# Editing a nanobody against a plant SWIB/MDM2 domain

The target was the SWIB/MDM2 domain of zinc finger CCCH domain-containing protein 44 from Arabidopsis thaliana.

Target sequence: APGDTSWATKELLEFVSFMKNGDTSVLSQFDVQGLLLDYIKKKNLRDPLQKSQVLCDQMLVKLFGKQRVGHFEMLKLLESHVLI

Starting nanobody: EVQLLESGGGLVQPGGSLRLSCAASGFTFSSSTMSWVRQAPGKGPEWVSGIERRSGRTYYARSVKGRFTISRDNSKNTLYLQMNSLRAEDTAVYYCARRPLILVDFFGEDLSGYRGQGTLVTVSS

All structures and binding outcomes here are predictions, with no experimental measurements behind them.

## CDR2 and the target's loops

The first candidate carried Y59M in the binder's CDR2, where the tyrosine hydrogen-bonded to target S28 and lay against S28 and F30. The edit was predicted to be neutral, and the parent sequence, the best design so far, stayed unchanged. Methionine kept only the F30 contact, and binder E52 lost its own bond to S28. New hydrogen bonds from binder T33 and E52 to target Q29 may have compensated.

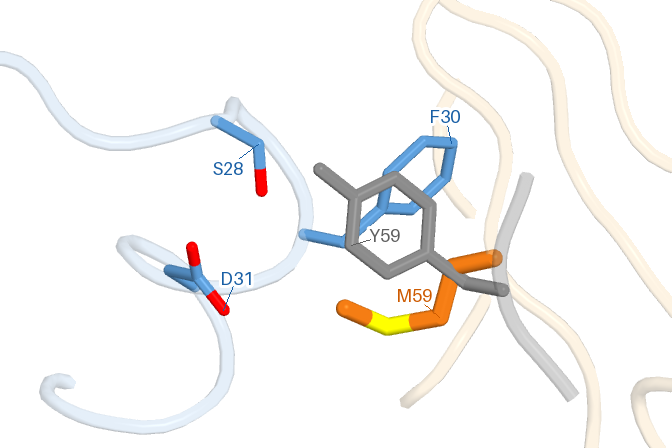
Y59M beside target S28, F30 and D31, with the old side chain gray, the new one orange and target residues blue. Each close-up shows one of several predicted models, with close polar atoms joined by dashes; the text counts only contacts that most of the models share.

R54V replaced a CDR2 arginine that rested on target I84 and hydrogen-bonded to its backbone. This candidate was predicted to bind more weakly and was dropped. Valine only grazed I84. Its short side chain cannot donate a hydrogen bond, which probably accounted for the loss.

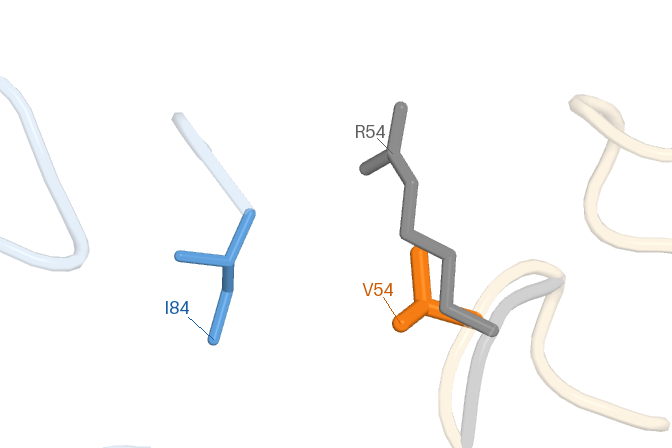
R54V beside target I84.

## CDR3 near target H71, CDR1 and CDR2 near target F30

In CDR3, V104F enlarged a valine that just brushed target H71. The result was a predicted loss, so valine stayed. The ring engaged H71 no better, while binder P100 lost contact with target Q29 and binder I102 stopped packing against target Q33. The extra bulk may have disturbed the loop.

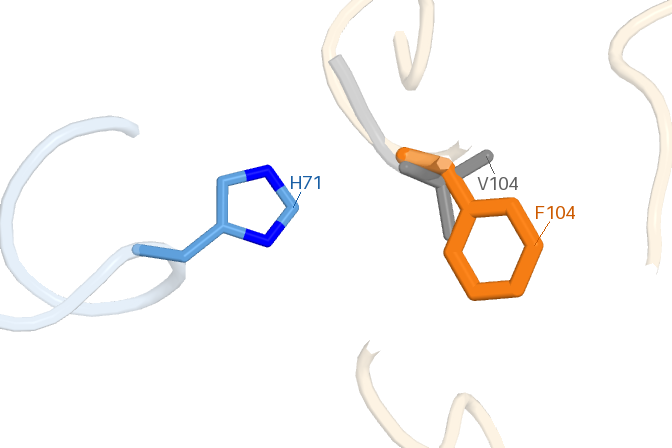
V104F beside target H71.

T33D put a negative charge in CDR1, where threonine sat against target F30. The candidate was predicted to bind more tightly and became the parent sequence. Aspartate kept the F30 contact, yet several interactions disappeared elsewhere, including the salt bridge from binder R53 to target E79 and the bond from binder R54 to the backbone of target I84. The contacts did not explain the gain.

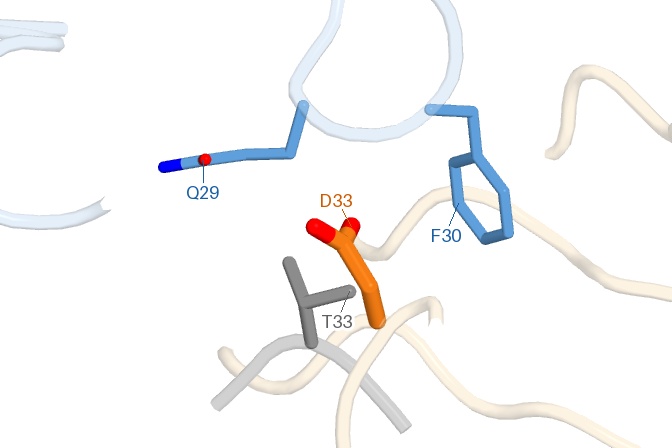
T33D with target Q29 and F30.

V104Q placed a longer, polar side chain at the CDR3 position that skimmed target H71. It was predicted to be severely damaging and was rejected. The complex could not be modelled with confidence, leaving no contacts to interpret.

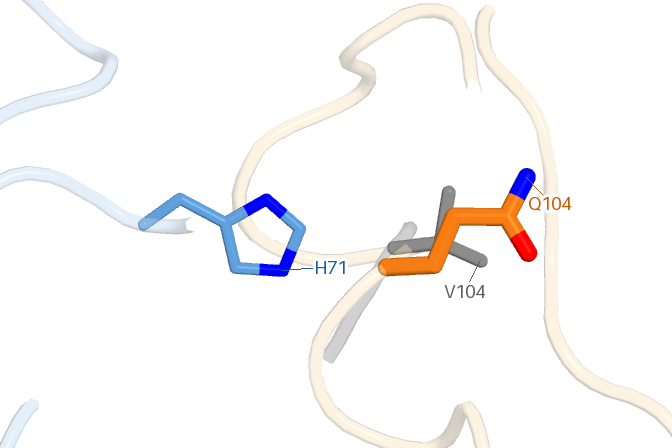
The V104Q edit site with target H71.

Binder E52, in CDR2, hydrogen-bonded to target S28 and leaned on both S28 and F30. E52Y left predicted binding about the same and was not kept. Tyrosine retained only the packing against S28, while binder Y59 gained a hydrogen bond to target D31. Bonds to target I84 and S52 were lost elsewhere, so the changes may have cancelled out.

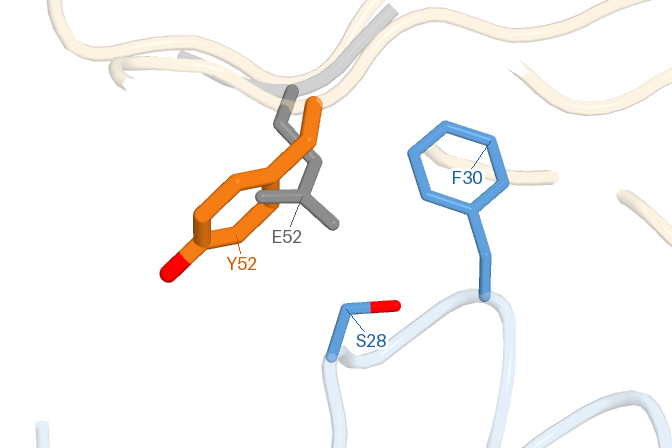
E52Y with target S28 and F30.

## CDR3 along target H71, F72 and M74

L111F exchanged a CDR3 leucine lying against target F72 for an aromatic residue. The edit was predicted to be advantageous and joined T33D in the parent sequence. Ring stacking would be a tempting explanation, but the new phenylalanine scarcely reached F72, and no other contacts appeared. An effect on the shape of CDR3 was possible, though the contacts offered no evidence for it.

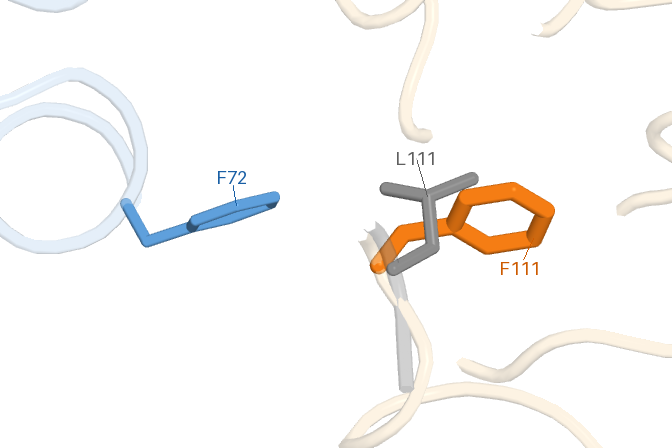
L111F beside target F72.

E109V removed a CDR3 carboxylate that hydrogen-bonded to target H71, on a side chain that also touched target S52 and F72. The candidate was slightly inferior by the score, and glutamate stayed. Valine nestled against all three residues but could not form the bond, suggesting that nonpolar contact replaced most of what glutamate had offered.

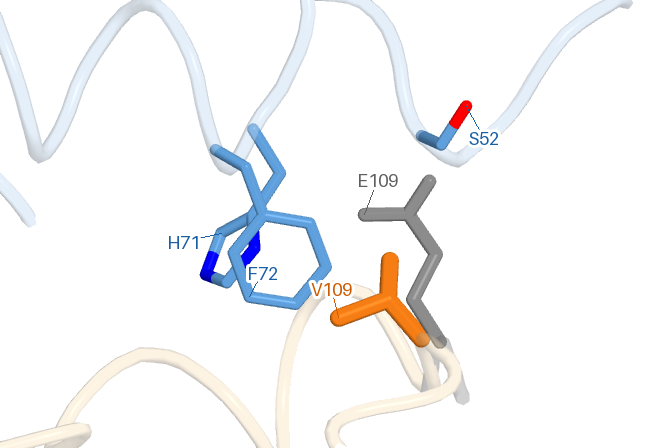
E109V among target S52, H71 and F72.

F107M altered a CDR3 ring surrounded by target R46, S52, V54, H71 and M74. A slight predicted loss followed, and the edit was set aside. Methionine held on to target S52, V54 and H71 and reached target Q53, but gave up R46 and M74. A slender, flexible chain probably filled this site less well than the ring.

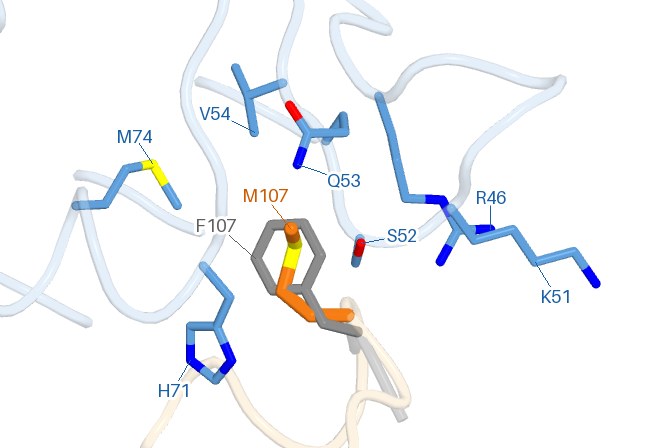
F107M among target R46, S52, Q53, V54, H71 and M74.

With F111S, the CDR3 phenylalanine at the fringe of target F72 became small and polar. This was expected to hurt binding, so F111 remained. Serine was likewise marginal to F72, while binder L103 traded target Q33 for H71 and L75. The ring may therefore have mattered for how the loop sat more than for direct contact.

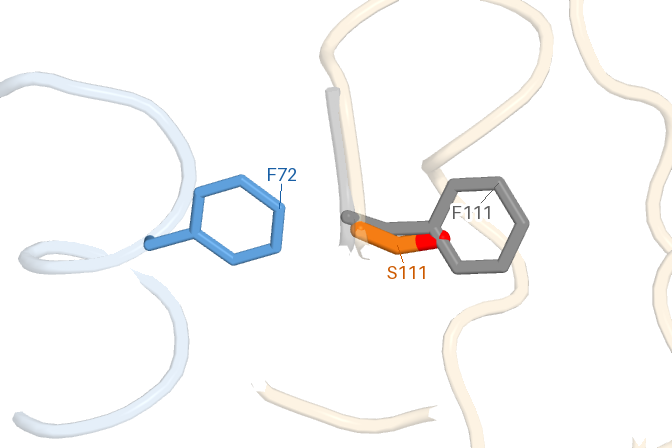
F111S beside target F72.

## The patch from target S28 to Q33

E52D shortened the CDR2 glutamate that bonded to target S28 and touched S28 and F30, preserving its charge. It gave a slight predicted gain and entered the parent sequence. Aspartate made little contact with either residue, while binder Y59 gained packing and a hydrogen bond with target D31. That may have helped, although the neutral E52Y had produced the same D31 contacts. Aspartate did so without tyrosine's losses elsewhere.

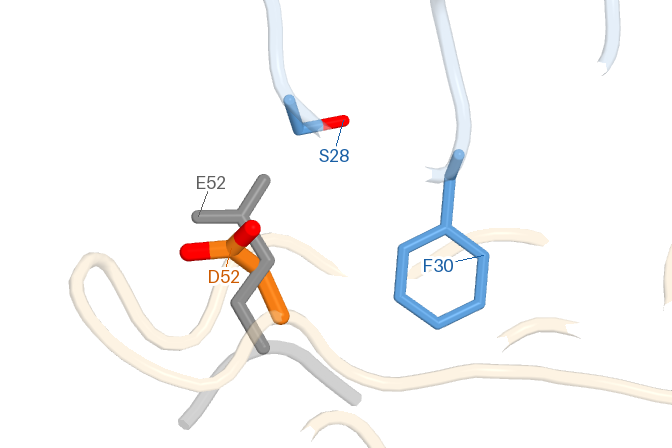
E52D with target S28 and F30.

The CDR3 proline changed by P100S lay across target Q29, F30 and Q33. Serine was predicted to be tolerated, without a benefit, and was not adopted. It still touched Q29 and F30 and hydrogen-bonded to target Q33, while binder I102 lost its backbone bond to that glutamine. One polar contact apparently stood in for another.

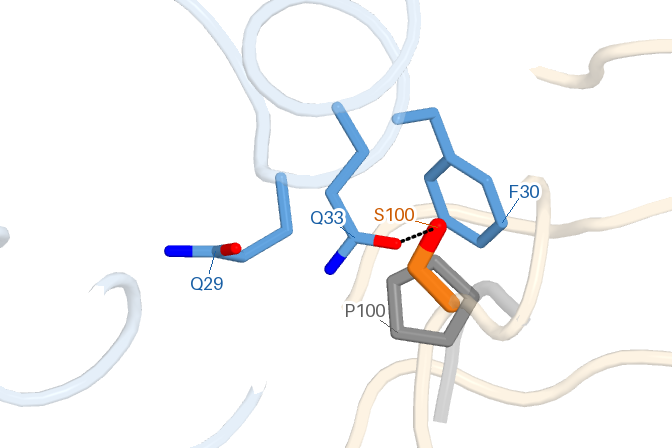
P100S with target Q29, F30 and Q33.

D33T restored the original CDR1 threonine in place of the aspartate resting on target F30. The candidate was predicted to bind far more weakly, so D33 stayed. Threonine still met F30, but target D31 lost its salt bridge with binder R57 and its contacts with binder Y59. Both comparisons at this position favored aspartate. In this parent it may have indirectly supported CDR2's hold on D31, though that would not explain its earlier benefit.

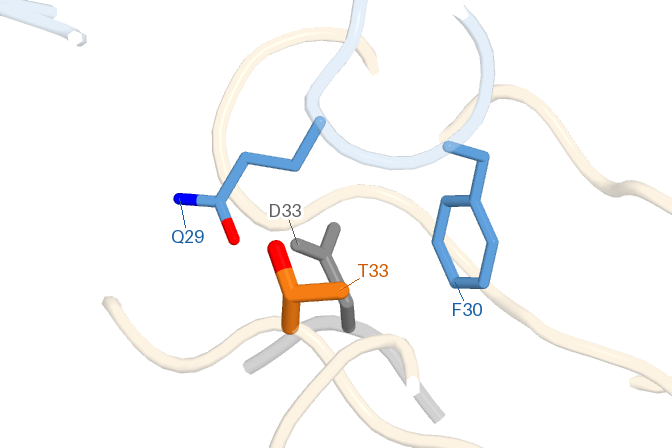
D33T with target Q29 and F30.

## CDR3 across the target's helices

F106Y added a hydroxyl to a CDR3 ring that contacted target L37, I40, K41 and R46, at a residue whose backbone hydrogen-bonded to R46. Predicted binding hardly changed, and the parent sequence was retained. Tyrosine preserved all these interactions, suggesting that the shared ring and backbone did the work and that there was room for the hydroxyl.

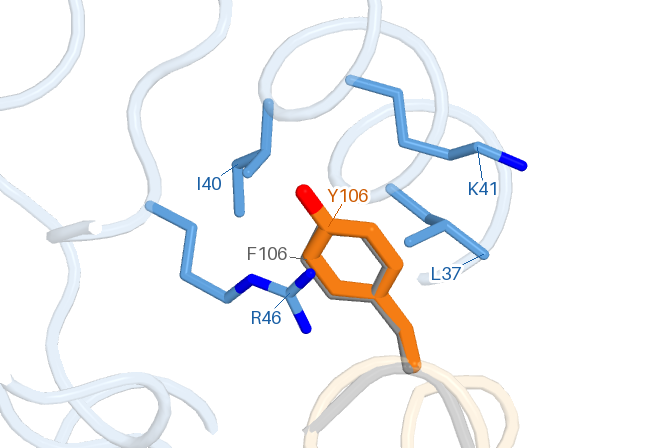
F106Y among target L37, I40, K41 and R46.

V104Q was next made in the parent that now included F111 and D52, where the valine still only brushed target H71. The candidate was inferior by the score and was discarded. Glutamine made glancing contact with target H71 and F72, and binder Y59 lost its bond to target D31. Since phenylalanine had also fared poorly, a compact, beta-branched valine may have suited the loop's conformation.

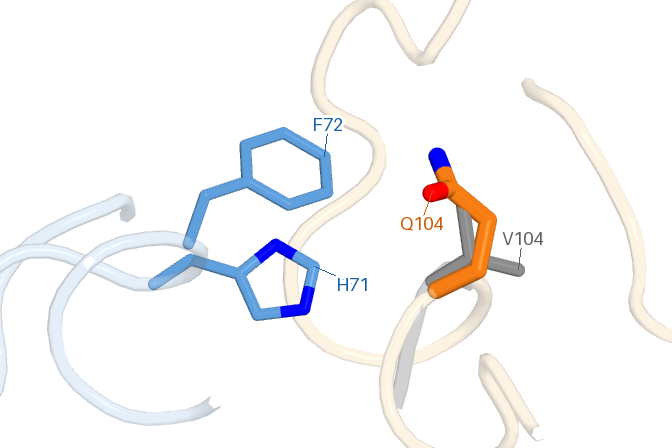
V104Q with target H71 and F72.

L103I moved the branch point of a CDR3 side chain that sat against target Q33 and L37. The predicted loss was large, and leucine stayed. Isoleucine kept L37 but exchanged target Q33 for H71 and L75, and the salt bridge between binder R57 and target D31 disappeared. Branching next to the backbone may have shifted how the binder was seated. The same bridge had been lost with D33T.

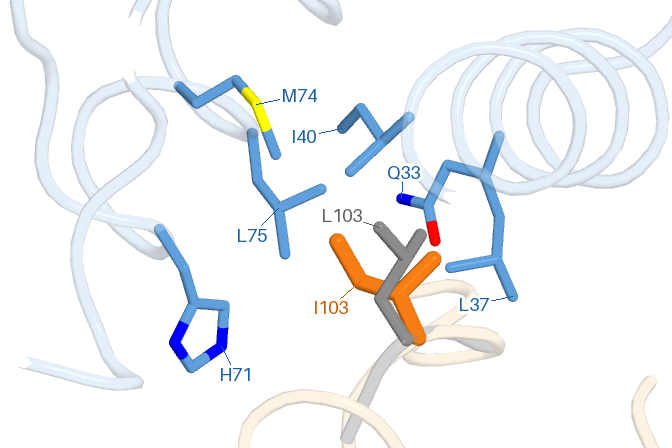
L103I among target Q33, L37, H71 and L75.

F107L put a branched aliphatic residue in place of the CDR3 ring enclosed by target R46, S52, V54, H71 and M74. It was expected neither to help nor to hurt, and was not carried forward. Leucine kept every partner except M74, and binder E109 gained bonds to the backbone of target H71 and F72. Aromaticity thus seemed dispensable, with leucine perhaps matching the site a little better than methionine had in an earlier parent.

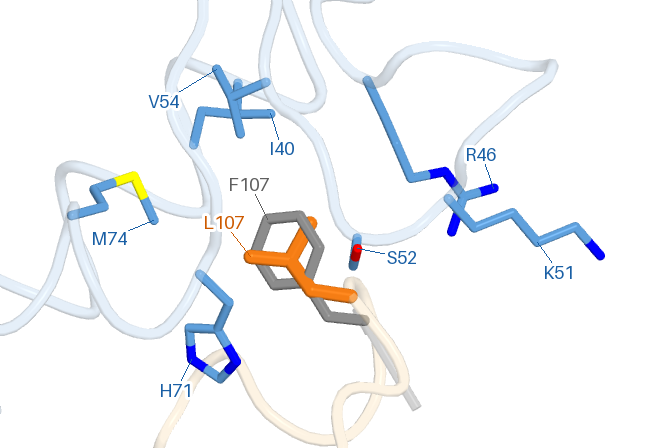
F107L among target R46, S52, V54, H71 and M74.

F111W enlarged the CDR3 ring at the edge of target F72. The edit was predicted to be damaging, and phenylalanine was kept. Tryptophan also made little contact with F72. Despite some new contacts elsewhere, binder L103 lost target Q33 and binder F106 lost target L37, so the larger ring may have unsettled the loop.

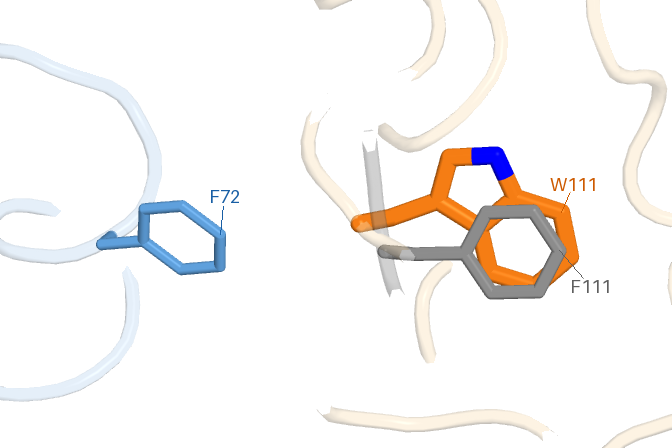
F111W beside target F72.

## CDR1 at the edge of the interface

M34Y replaced a CDR1 methionine that had only marginal contact with target F30. The candidate was about level by the score, leaving the parent sequence unchanged. Tyrosine was just as peripheral, which probably explained the indifference. Binder D52 gained packing against target S28 and F30, while binder R53 lost its bond to the backbone of target I84.

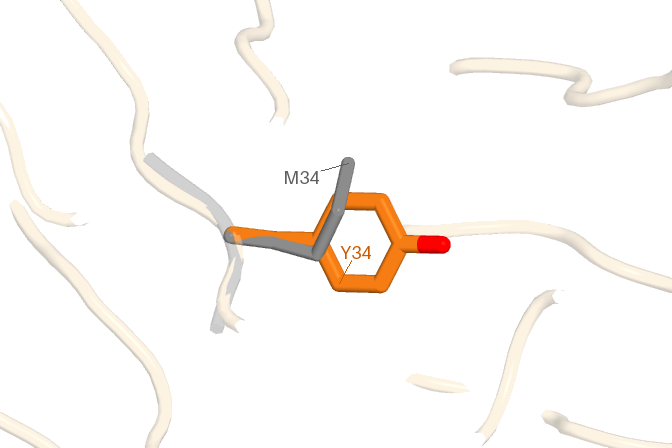
M34Y, with no target residue near enough to be drawn.

## What this target wants from a binder

The best design carried T33D/E52D/L111F. It was predicted to bind far more tightly than the starting nanobody, and its interface was modelled with confidence.

Final sequence: EVQLLESGGGLVQPGGSLRLSCAASGFTFSSSDMSWVRQAPGKGPEWVSGIDRRSGRTYYARSVKGRFTISRDNSKNTLYLQMNSLRAEDTAVYYCARRPLILVDFFGEDFSGYRGQGTLVTVSS

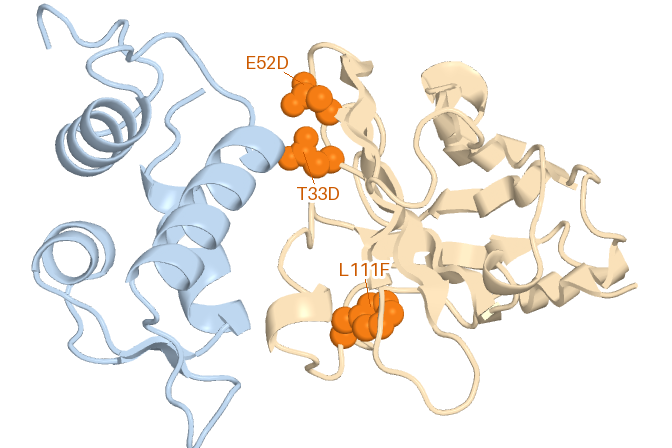
The final complex, with the target pale blue, the binder pale orange and side chains that differ from the start as orange spheres.

The predictions favored a largely hydrophobic CDR3 spread over the target's helices. Binder 103 called for leucine against target Q33 and L37, with isoleucine a poor substitute. Binder 106 accepted phenylalanine or tyrosine against target L37, I40, K41 and R46, and binder 107 accepted phenylalanine or leucine among target R46, V54 and H71. Proline or serine served at binder 100.

Around this core, they favored polar contacts: arginine at binder 54 near target I84 and, mildly, glutamate at binder 109 bonded to target H71. Aspartate was clearly preferred at binder 33 and slightly preferred at 52. The salt bridge from binder R57 to target D31 looked worth preserving, since it vanished in two of the large predicted losses, although R57 itself was never edited. Binder W47 against target F30 and the bridge from binder R99 to target E79 also went untested.

Positions with little target contact were not necessarily free to vary. The predictions favored keeping valine at binder 104, avoiding phenylalanine and glutamine there, and choosing phenylalanine at binder 111 over leucine, serine or tryptophan.